The target was the OmpA-like domain of MotY, a sodium-type flagellar protein from Vibrio parahaemolyticus serotype O3:K6. Its binding site spanned several strands and the adjoining helices and loops.

Target sequence: YSFEDIAFTILHYERQGDQLTKASKKRLAQIADYVRHNQDIDLVLVATYTDSTDGKSESQSLSERRAESLRTYFESLGLPEDRIQVQGYGKRRPIADNGTPIGKDKNRRVVISLGRTQ

Starting antibody Fv: VH: QVQLVQSGAEVKKPGASVKVSCKASGYTFTRGIMHWVRQAPGQGLEWMGRIALKYGRTKYAPRLQDRVTMTRDTSTSTVYMELSSLRSEDTAVYYCARQLRPRPGSYIEEMYWGQGTTVTVSS VL: DVVMTQSPLSLPVTLGQPASISCKSSQSFYERYPFESLNWFQQRPGQSPRRLIYKISNRDSGVPDRFSGSGSGTDFTLKISRVEAEDVGVYYCMQDIQFPYTFGQGTRLEIK

Binder residues carry the prefix H: (heavy chain) or L: (light chain), and target residues carry none. Numbering is sequential along each chain. Initially, the light chain covered the strands around Leu45 and Gln85 to Gln87, while the heavy chain faced the helical segments around Glu68 and Asp82. All structures and binding outcomes were computational predictions, not measurements. Each design was compared with the best so far, termed the current lead.

## Design 1: H:Lys59

H:lysine 59, which formed a salt bridge with Asp42, was changed to glutamine. This left predicted binding about the same, and the starting design remained the lead. Glutamine hydrogen-bonded to Asp42, suggesting that a neutral polar contact could substitute for the charge pair.

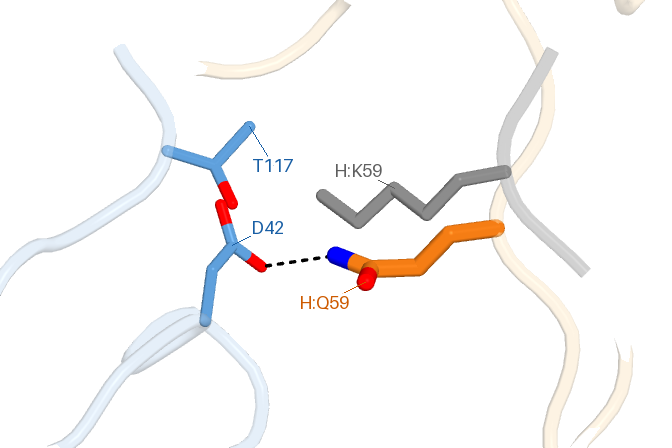
H:lysine 59 (gray) to glutamine (orange), with target residues Asp42 and Thr117 (blue). The close-ups each come from a single predicted structure, whose polar contacts are dashed; a bond that most other predictions lack is treated as absent in the text.

## Design 2: H:Arg57, H:Lys59 and L:Tyr30

This design changed H:arginine 57 to histidine, H:lysine 59 to leucine and L:tyrosine 30 to glutamate. The arginine and lysine had formed salt bridges with Asp82 and Asp42, respectively, and the tyrosine had rested against Arg93. Modeling suggested a large loss of affinity, and the changes were dropped. No reliable binding pose emerged. Removing two positive charges opposite aspartates may have been costly, but no single change could be blamed.

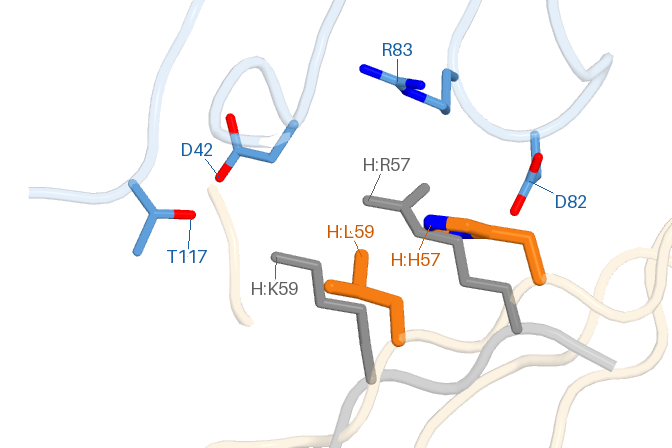
H:arginine 57 to histidine and H:lysine 59 to leucine, with Asp42, Asp82, Arg83 and Thr117.

## Design 3: L:Phe35

L:phenylalanine 35, lying across Leu45 to Ala47 and Gln85 to Gln87, was changed to tryptophan. Predicted binding was on par with the current lead, which was retained. Tryptophan covered the same residues, so this surface apparently accommodated a larger ring without rewarding it.

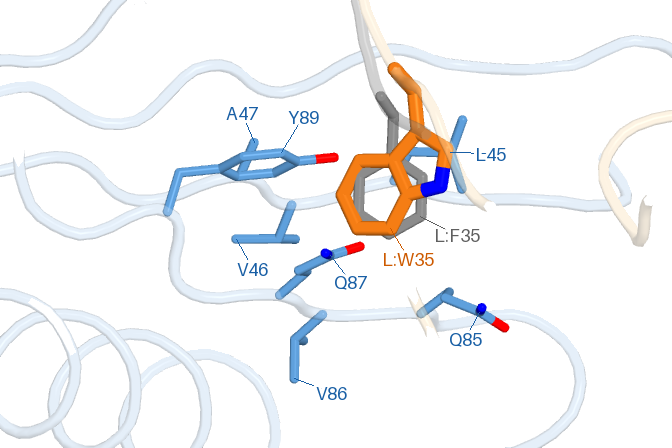
L:phenylalanine 35 to tryptophan, with Leu45 to Ala47, Gln85 to Gln87 and Tyr89.

## Design 4: H:Ile33

H:isoleucine 33, which leaned on Asp82, was changed to arginine. The calculation suggested poorer binding, and isoleucine stayed. Arginine hydrogen-bonded to the Asp82 backbone, while H:Arg50 lost its own bond there. The two arginines may have competed for one partner.

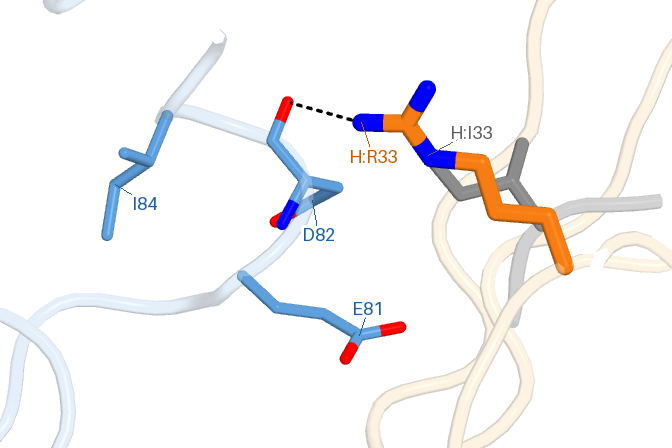
H:isoleucine 33 to arginine, with Glu81, Asp82 and Ile84.

## Design 5: H:Arg50

H:arginine 50, the donor to that Asp82 backbone, was changed to asparagine. Variant and current lead were predicted to bind alike, so the lead stood. Asparagine made no lasting target contact, but H:Tyr55 settled against Pro80 and H:Arg57 against Asp82, possibly compensating.

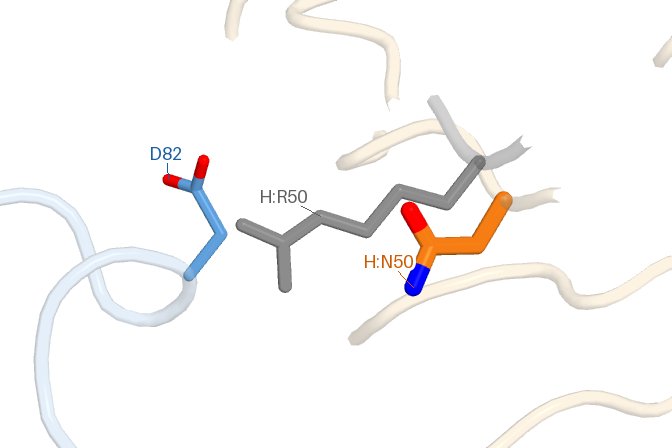
H:arginine 50 to asparagine, with Asp82.

## Design 6: H:Pro102

In the CDR-H3 loop, H:proline 102, which sat against Glu68, was changed to leucine. This greatly improved predicted binding, and the design became the current lead. Leucine itself had no persistent target contact. However, H:Tyr107 left Arg65, moved against Val86 and Gln87, and hydrogen-bonded to the Gly88 backbone. Because proline restricts backbone geometry, its removal probably let the loop reposition this tyrosine.

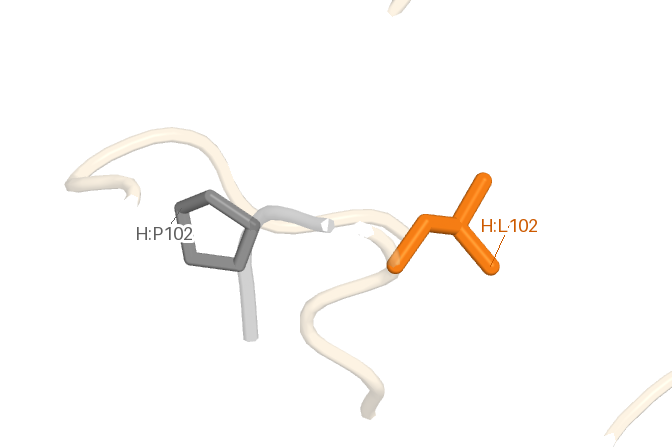
H:proline 102 to leucine, with the earlier binder superimposed on the new pose.

## Design 7: H:Arg31, H:Ala52 and L:Asp96

Here the changes were H:arginine 31 to lysine, H:alanine 52 to tyrosine and L:aspartate 96 to tyrosine. The original residues had, respectively, grazed Glu81, touched Asp82 and made a backbone hydrogen bond to Gln85. Modeling suggested that the binder retained its affinity, and the changes were not adopted. H:Lys31 still grazed Glu81, H:Tyr52 met Pro80 and Glu81, and L:Tyr96 kept the backbone bond while reaching Asp82. The added packing may have been offset by the polar bonds to Asp82 that H:Arg50 and H:Arg57 lost.

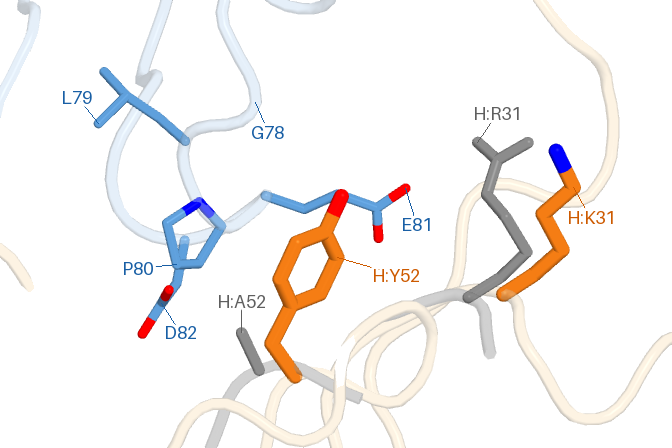
H:alanine 52 to tyrosine and H:arginine 31 to lysine, with Gly78 to Asp82.

## Design 8: H:Ser106

H:serine 106, in marginal contact with Glu68, was changed to lysine. Predicted binding was better than that of the current lead, and the change was carried forward. Lysine also only brushed Glu68, while elsewhere H:Arg57 gained a salt bridge with Asp42 and L:Tyr33 met Gly115. Longer-range attraction to the glutamate was plausible, although the local contacts did not explain the gain.

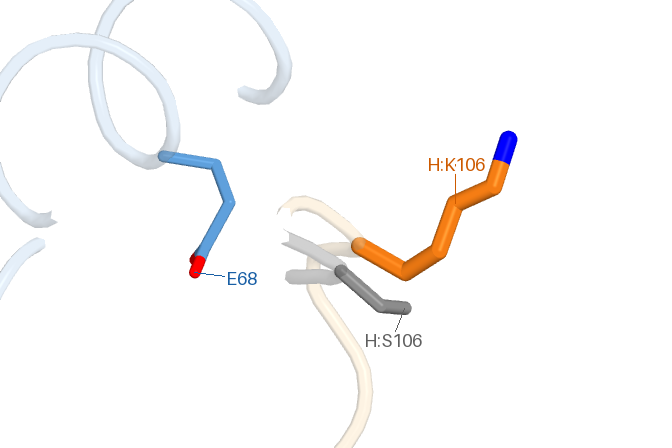
H:serine 106 to lysine, with Glu68.

## Design 9: L:Gln98

L:glutamine 98, which had no stable partner on the target, was changed to valine. The calculation suggested essentially unchanged binding, and glutamine was kept. Valine likewise found no partner, consistent with a peripheral position.

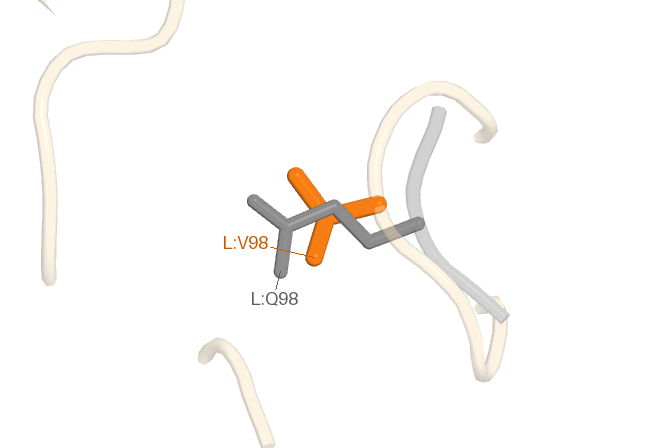
L:glutamine 98 to valine.

## Design 10: H:Arg57, L:Tyr30 and L:Pro34

This design changed H:arginine 57 to glutamine, L:tyrosine 30 to tryptophan and L:proline 34 to methionine. The arginine had paired with Asp42 and Asp82 while lying against the like-charged Arg83. The tyrosine had hydrogen-bonded to Tyr49 and touched Tyr89 and Arg93, and the proline had contacted Phe8 and Val111. Against the current lead, the variant was predicted to bind slightly tighter, and it took over.

H:Gln57 hydrogen-bonded to Asp82, L:Trp30 stayed against Tyr89 and Arg93, and L:Met34 kept the Val111 contact. In addition, L:Tyr33 gained a backbone hydrogen bond to Ser113, and L:Ile97 met Leu45. Less repulsion from Arg83 or a closer light-chain fit could have helped, but their contributions could not be separated.

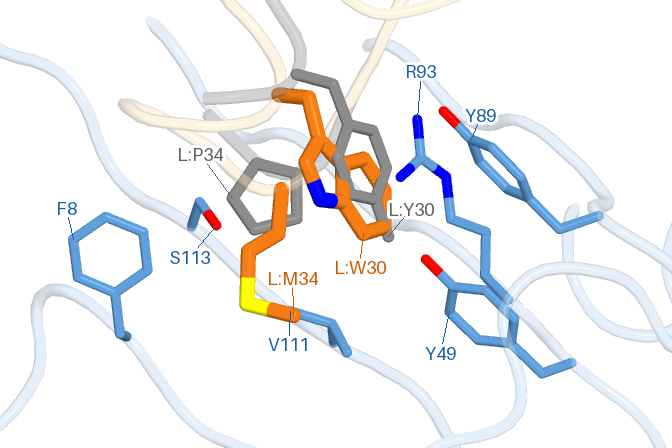
L:proline 34 to methionine and L:tyrosine 30 to tryptophan, with Phe8, Tyr49, Tyr89, Arg93, Val111 and Ser113.

## Design 11: L:Ile97

L:isoleucine 97, now resting on Leu45, was changed to valine. This worsened predicted binding and was not kept. One carbon smaller, valine only skimmed Leu43, Leu45 and Gln85, suggesting that hydrophobic packing here depended on isoleucine's reach.

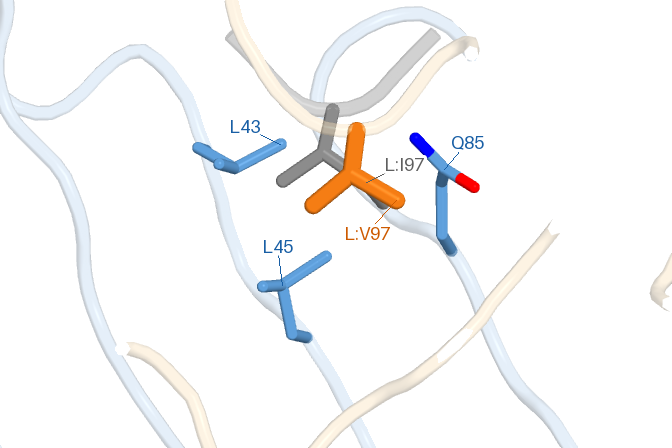
L:isoleucine 97 to valine, with Leu43, Leu45 and Gln85.

## Design 12: H:Gly105

H:glycine 105, which lightly touched Glu68 and Thr72, was changed to asparagine. Modeling suggested that the binder lost affinity, so glycine remained. Asparagine had no consistent target contact, and H:Tyr107 gave up Glu68, Gln87 and Gly88 for a hydrogen bond to the Arg65 backbone. Glycine permits backbone angles that most residues disfavor, and it may have supported the loop shape that positioned the tyrosine.

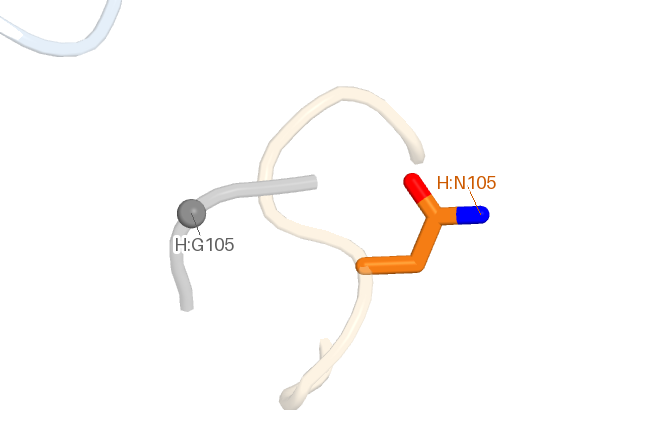
H:glycine 105 to asparagine, with the earlier binder superimposed on the new pose.

## Design 13: L:Asp96

L:aspartate 96, whose backbone hydrogen-bonded to Gln85, was changed to glutamine. Predicted binding was far worse than that of the current lead, and the change was discarded. The backbone bond survived, but the pose shifted: H:Arg50 lost its bond to the Asp82 backbone, and H:Lys59 its salt bridge with Asp42. Loss of charge alone seemed an insufficient explanation, since tyrosine had been tolerated here alongside other changes in design 7. The contacts did not reveal why the binder moved.

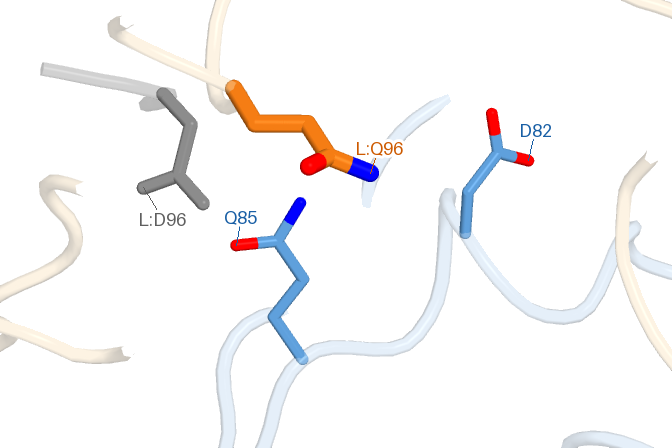
L:aspartate 96 to glutamine, with Asp82 and Gln85.

## Design 14: H:Arg101

H:arginine 101, which formed a salt bridge with Glu68 while lying against Arg71, was changed to leucine. The calculation suggested poorer binding, and arginine was retained. Leucine touched Arg71 and Glu81, but the salt bridge was gone, and H:Tyr107 again lost Glu68, Gln87 and Gly88. The charge pair probably steadied the loop enough to outweigh any repulsion from Arg71.

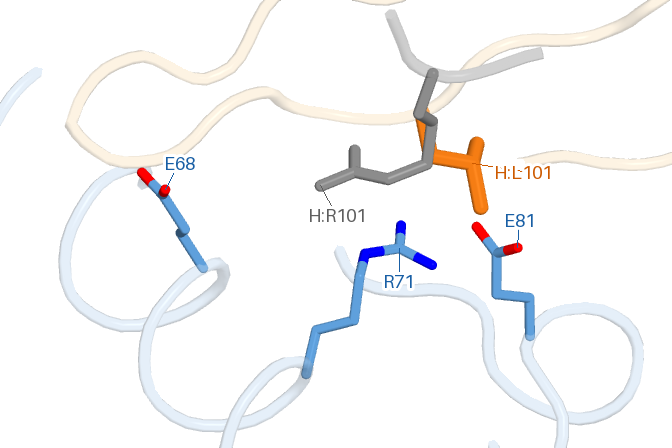
H:arginine 101 to leucine, with Glu68, Arg71 and Glu81.

## The resulting design and the target's preferences

Design 10 was the best overall, with a confidently modeled interface and far better predicted binding than the start. It carried H:Gln57, H:Leu102, H:Lys106, L:Trp30 and L:Met34.

Final sequence: VH: QVQLVQSGAEVKKPGASVKVSCKASGYTFTRGIMHWVRQAPGQGLEWMGRIALKYGQTKYAPRLQDRVTMTRDTSTSTVYMELSSLRSEDTAVYYCARQLRLRPGKYIEEMYWGQGTTVTVSS VL: DVVMTQSPLSLPVTLGQPASISCKSSQSFWERYMFESLNWFQQRPGQSPRRLIYKISNRDSGVPDRFSGSGSGTDFTLKISRVEAEDVGVYYCMQDIQFPYTFGQGTRLEIK

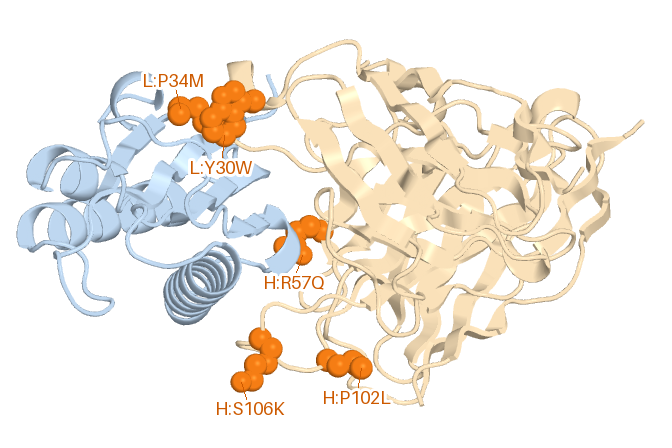
The final complex, with the target pale blue, the binder pale orange and the changed side chains as orange spheres.

On the strands, the predictions favored an aromatic ring at L:35, either phenylalanine or tryptophan, and a hydrophobic residue at L:97 long enough to reach Leu45. Backbone hydrogen bonds from L:Tyr33, L:Glu36 and L:Asp96 accompanied this packing. In CDR-H3, they favored a loop that placed H:Tyr107 against Gln87 and Gly88, with leucine rather than proline at H:102, glycine at H:105, and positive side chains at H:101 and H:106 near Glu68.

Opposite Asp42 and Asp82, neutral polar residues were tolerated singly at H:50 and H:59, and in combination with light-chain changes at H:57. The predictions argued against arginine at H:33, glutamine at L:96 and the combination of H:His57, H:Leu59 and L:Glu30, as well as shortening L:Ile97 or making loop changes that displaced H:Tyr107.